The starting design is a 64-residue minibinder set against an acyl-CoA thioesterase from Rhodospirillales.

Target: MTDPRISEIDPLDAFRTPNAARFATATNIRYEDLDINGHVNHARYLAYIEECRLALRRHLNTSLKLSEDIGWVIGAITIRYHRSVLYPATVRVETRPIHIGRTSFTLGYGLYDGAHCAVTALSRSICLDRAQGNQPVPLPDALAQELRARMNADQYWVA

Starting design: MSESEIIQKLLNFVLKNGYTITIEYIYDPDDGKYPIKIRIYKADGSLLKEFDSKDYDEILEFIS

Every structure and outcome here is computed, and none has been checked by experiment.

The binder's first strand lies along a target strand, with binder I21, I23, Y25 and Y27 making backbone hydrogen bonds to target Y81, I79, I77 and G75, respectively. Binder T22 hydrogen-bonds to target R80, and the binder's loop residue Y34 rests on target I74.

The binder's first helix covers the neighbouring surface. Its I7 touches target H42, its L11 target H42 and Y81, and its L15 target H82 and R83. Its Q8 and N12 share out hydrogen bonds to target D35, H39, N41 and H42.

Each round edits the binder's parent sequence, the best design so far, and is judged against it.

Q: Is Q8E, in the first helix, likely to strengthen binding?

A: No, it probably weakens it. The glutamate still hydrogen-bonds to target N41 and H42, but the glutamine's bond to target D35 gives way to two negative charges close together. Binder N12 also loses its bonds to target D35 and H39. Repulsion is a plausible cause, and a new bond from binder S4 to target N41 does not make up for it.

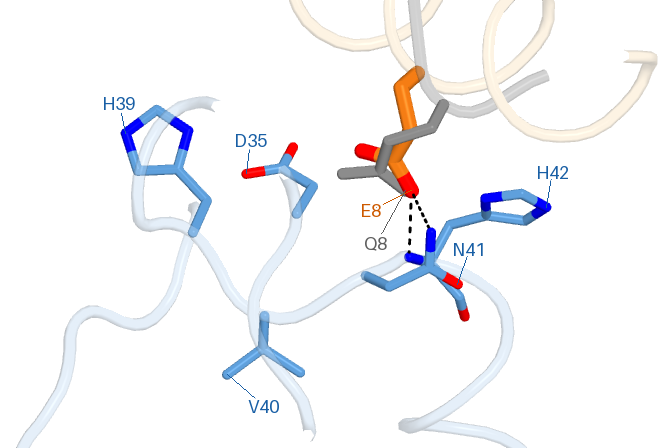
Q8E beside target D35, N41 and H42, with the old side chain gray, the new one orange and target residues blue. In every panel, a dashed line is a polar contact in that particular model; the text follows the consensus of the predictions, so the two can differ.

Q: Are T22E, E24R and I63V together a predicted upgrade?

A: No, more of a sidegrade. Binder E22 turns a hydrogen bond with target R80 into a salt bridge, and both it and binder R24 lie against target T78. Binder position 63, in the second helix, has no lasting target contact either way. Pairing opposite charges need not bring a net gain.

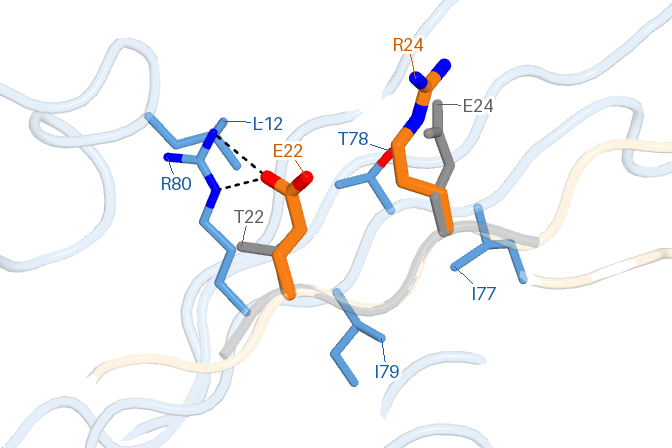
T22E and E24R with target T78, R80 and their neighbours.

Q: After I26V, does predicted binding go down?

A: No, it stays level. Both side chains only graze target G75 and A76, so the missing methyl group presumably had little to do.

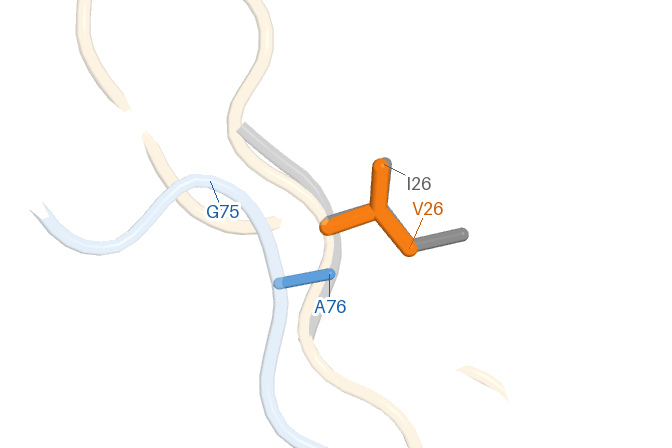
I26V with target G75 and A76.

Q: Are L15V, T22S and Y34I likely to strengthen binding?

A: No, they probably weaken it greatly. The shorter binder V15 leaves target H82 and R83 and merely brushes S84. Binder S22 touches target R80 without the hydrogen bond, and binder I34 loses hold of target I74. With three sites disturbed at once, we cannot divide the blame.

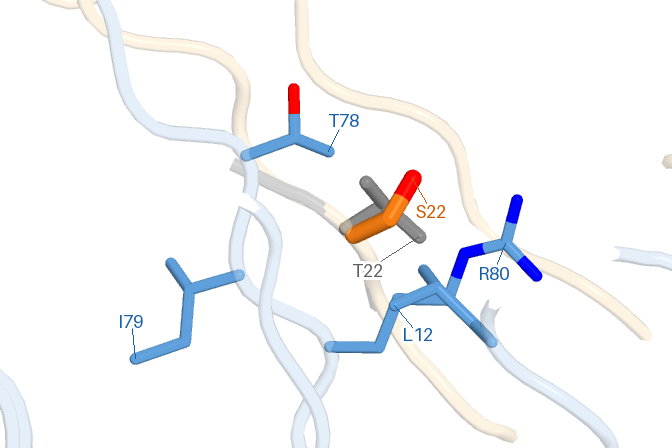
T22S with target T78, I79 and R80.

Q: Is I26M a predicted upgrade?

A: No, a sidegrade. The longer methionine settles against target A76, which isoleucine scarcely reached, while binder Y34 stops packing against target I74. The two changes may cancel, or neither may matter much.

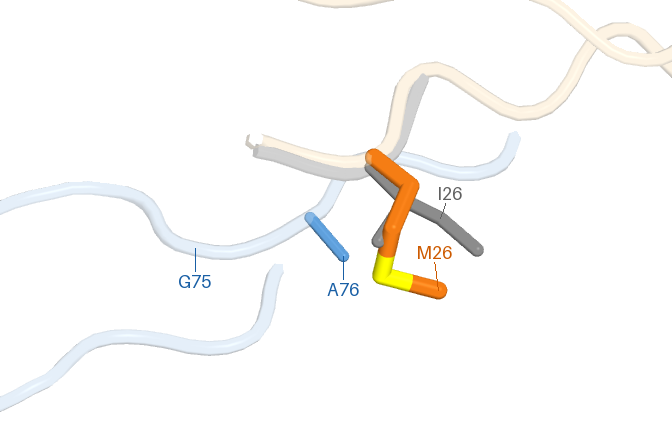
I26M with target G75 and A76.

Q: Does predicted binding fall after L15K?

A: Yes, steeply. Like valine before it, lysine gives up the leucine's contacts with target H82 and R83 and only skims S84. Binder N12 loses both its hydrogen bonds too. Since one edit does all this, we can infer that leucine's shape and nonpolar surface help seat this end of the helix.

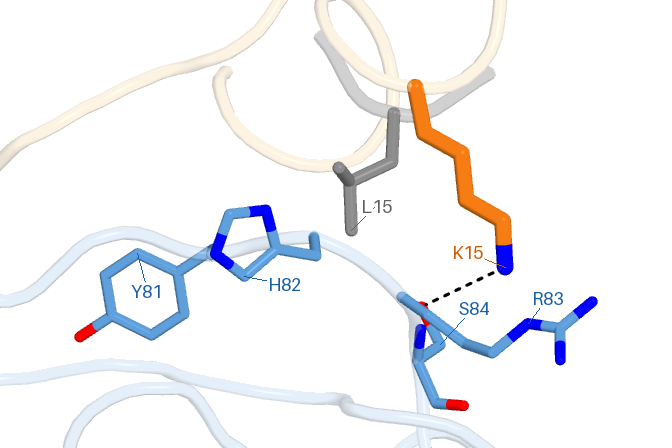
L15K with target H82, R83 and S84.

Q: Is I7L likely to strengthen binding?

A: No, it is probably neutral. Leucine leans on target H42 as isoleucine does, and that contact seems indifferent to where the side chain branches.

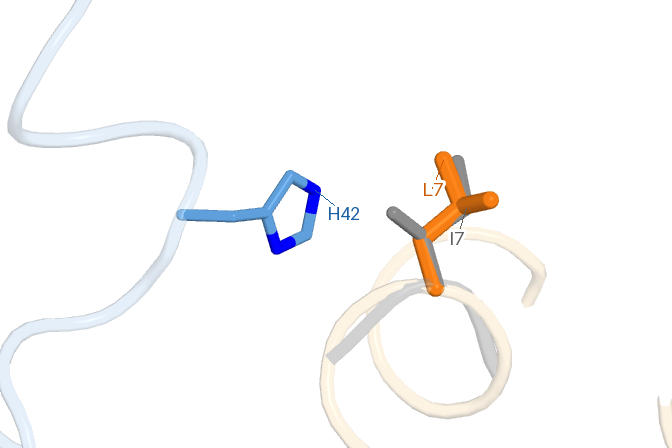
I7L with target H42.

Q: Is Y41I, in the binder's second strand, a predicted upgrade?

A: No, it comes out about even. The tyrosine has only a glancing contact with target R80, and isoleucine has no steady one. Apparently there is little here to lose.

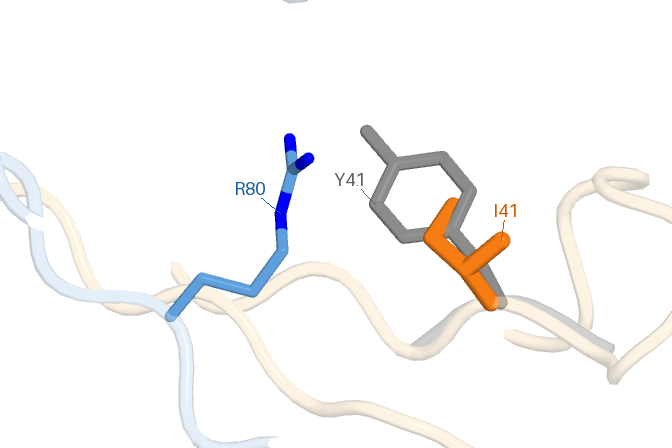
Binder edit Y41I with target R80.

Q: After E24Q, does predicted binding go down?

A: No, it holds level. The glutamate hardly reaches target I77 and T78, whereas glutamine hydrogen-bonds to T78. Such a bond may simply replace one to water, for little profit.

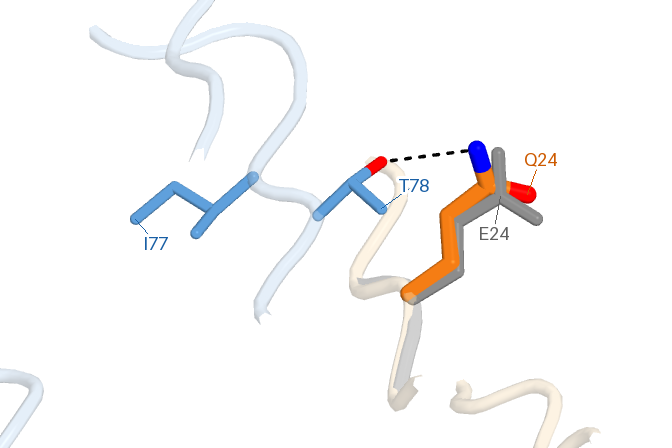
E24Q with target I77 and T78.

Q: Are Q8M, T22V and I26M likely to strengthen binding?

A: No, they probably weaken it a great deal. Binder M8 lies against target D35, N41 and H42 but makes none of the glutamine's hydrogen bonds, and binder N12 loses its bond to D35. Binder V22 touches target R80 with no hydroxyl to offer it. Binder M26 again meets target A76. Because I26M alone was neutral, suspicion falls on the polar groups removed at 8 and 22, though we cannot separate them.

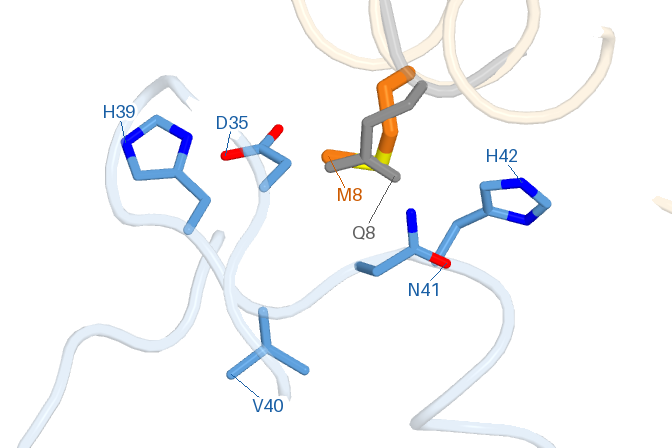
Q8M with target D35, N41 and H42.

Q: Is L11W a predicted upgrade?

A: No, a downgrade. Tryptophan keeps the leucine's contacts with target H42 and Y81 and adds H39 and S84, but binder L15 comes away from target H82. The large ring may crowd out its neighbour, so touching more of the target is no guarantee of a better fit.

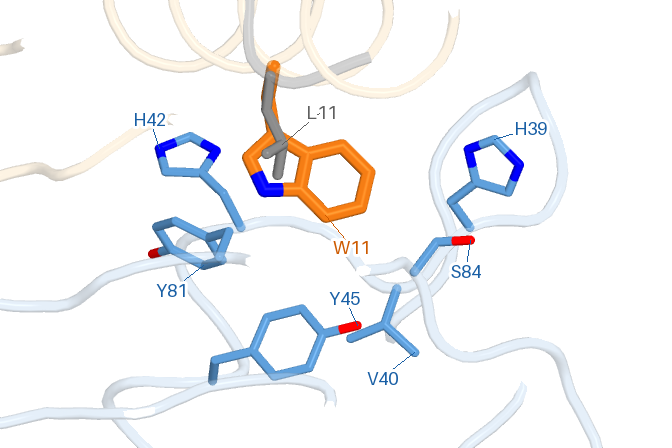
L11W with target H39, H42, Y81 and S84.

Q: Does predicted binding fall after I21L, in the first strand?

A: No, it rises, and this design becomes the parent sequence. Both residues pair with the backbone of target Y81 and rest against that tyrosine, so the contacts do not explain the gain. Leucine, branching one carbon farther out, may fit the ring more comfortably.

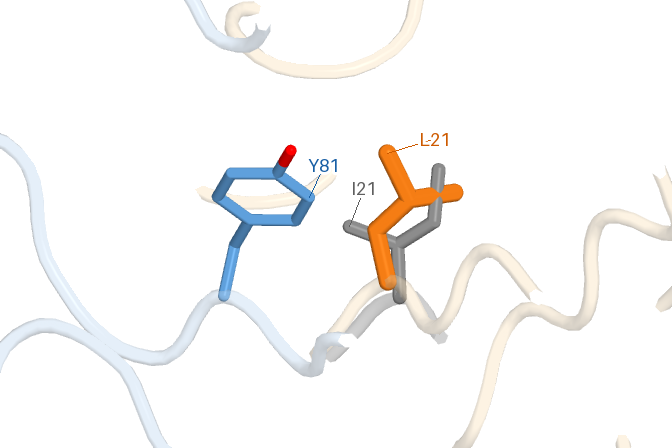
I21L with target Y81.

Q: Is I7K likely to strengthen binding?

A: No, it is probably neutral, and the parent sequence stays. Lysine still lies against target H42, presumably using its hydrocarbon stem. Hydrogen bonds shuffle around it: binder S4 gains bonds to H42 as binder Q8 loses one, and binder T20 takes over from T22 at target R80. Position 7 appears to tolerate even a charge.

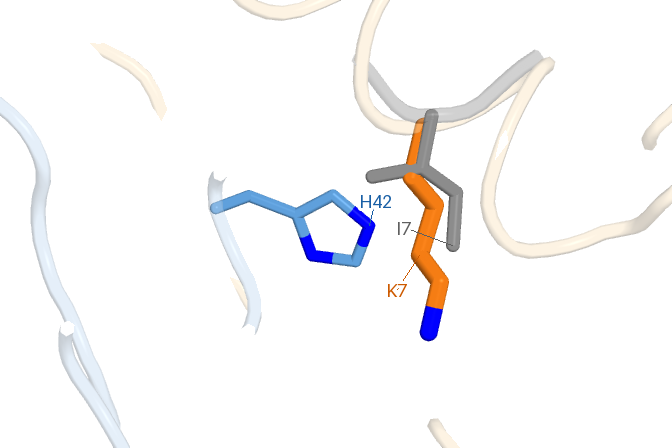
I7K with target H42.

Q: Are I7V, L21F and Y41K a predicted upgrade?

A: No, a downgrade. Binder V7 keeps its contact with target H42, F21 keeps both the backbone pairing and the packing with target Y81, and binder K41 loses a faint touch on target R80. No lost contact clearly accounts for the decline. Positions 7 and 41 have tolerated other edits, so the bulkier F21 is a reasonable but unproven suspect.

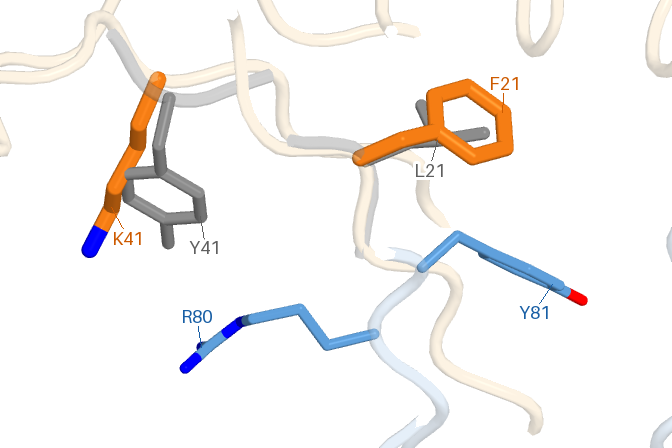
Binder edits L21F and Y41K with target R80 and Y81.

Q: After T22E, E24R and I26T, does predicted binding go down?

A: No, it goes up, and all three edits join L21 in the parent sequence. Binder E22 again replaces the threonine's hydrogen bond with a salt bridge to target R80 and lies against T78. Binder R24 only brushes target I77 and T78, and binder T26 target G75 and A76, much as their predecessors did.

The salt bridge is the tempting explanation, but T22E and E24R brought no gain when combined with I63V. The difference could involve T26, the presence of L21 or the retained I63, so the credit stays with the combination.

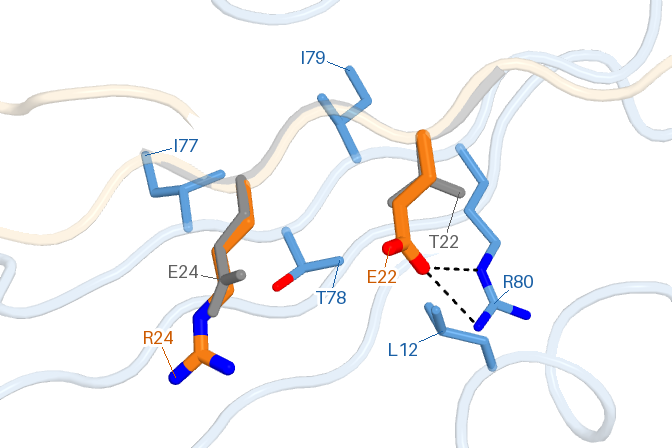
T22E and E24R with target I77, T78, I79 and R80.

Q: Are Q8N, Y25V and Y27M likely to strengthen binding?

A: No, they probably weaken it. Binder N8 remains an uncharged amide and hydrogen-bonds to target D35, N41 and H42. Binder V25 and M27 keep their backbone pairing, but the tyrosines' packing is gone, against target L46 and I77 at position 25 and against target G75 at position 27. Losing the rings is the likelier cause, although no edit is isolated.

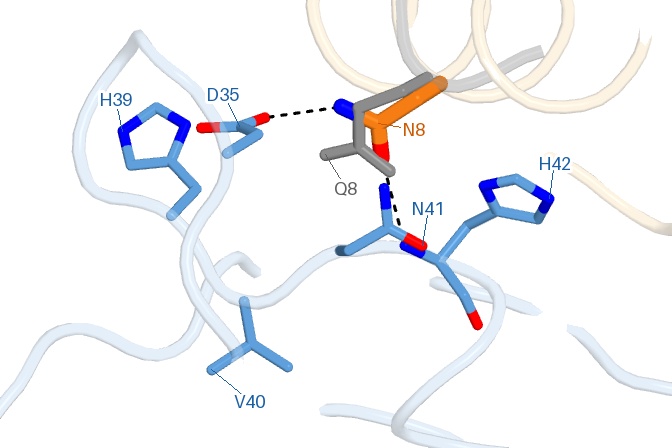
Q8N with target D35, N41 and H42.

Q: Are Y19W, Y56K and F62Y a predicted upgrade?

A: No, a sidegrade. In a binder loop, W19 grazes target Y81, as the tyrosine did, and also H82. Binder positions 56 and 62, in the second helix, make no stable target contact before or after, which fits the unchanged outcome.

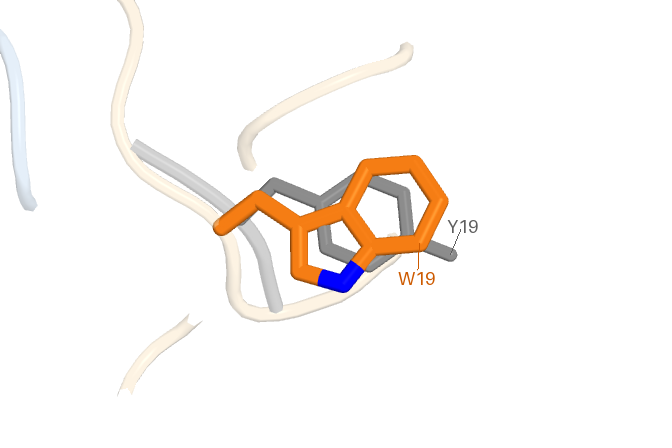
Y19W, with no target residue near enough to be drawn.

Q: Does predicted binding fall after Y34F?

A: No, it stays level. Without the hydroxyl, the hydrogen bond to the backbone of target I74 disappears, but the ring still rests on that residue. The bond therefore looks dispensable.

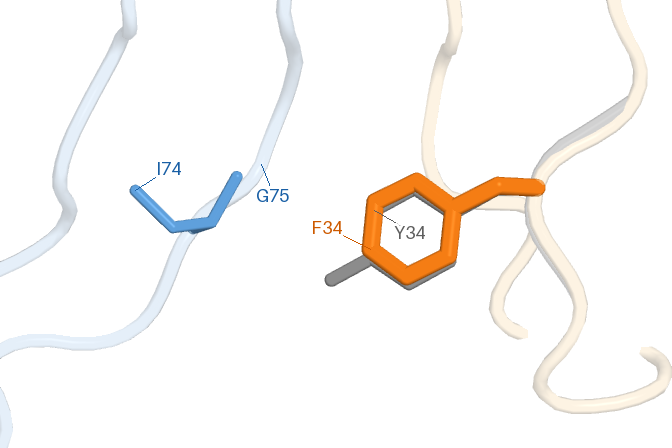
Y34F with target I74 and G75.

The best design overall carries I21L, T22E, E24R and I26T. Its predicted binding is far better than the starting design's, and its interface is modelled with confidence.

Final design: MSESEIIQKLLNFVLKNGYTLEIRYTYDPDDGKYPIKIRIYKADGSLLKEFDSKDYDEILEFIS

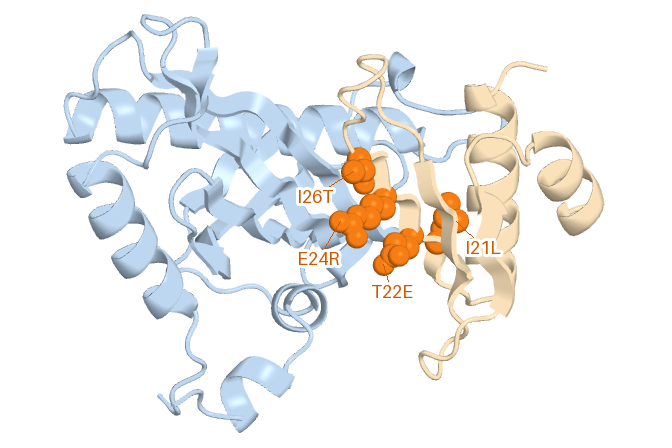
The final complex, with the target pale blue, the binder pale orange and side chains that differ from the start as orange spheres.

So what does this target want? The predictions favor a binder strand that pairs with the target's backbone from G75 to Y81. Along it they favor leucine at binder position 21 against target Y81, with I23 alongside, and tyrosines at 25 and 27, over target L46 and I77 and over G75. Glutamate at 22, facing target R80, is favored in company with L21, R24 and T26. At binder position 34, either tyrosine or phenylalanine serves against target I74.

On the helix, they favor uncharged amides at binder positions 8 and 12 for the polar patch of target D35, H39, N41 and H42, and leucines at 11 and 15 for the surface formed by target H42, Y81, H82 and R83. Binder positions 7, 24, 26 and 41 look more forgiving.

They argue against a negative charge at binder position 8, tryptophan at 11 and lysine at 15. Less certainly, since these come from combined edits, they discourage shortening 15, enlarging 21, removing the polar groups at 8 and 22, and giving up the aromatic rings at 25, 27 and 34.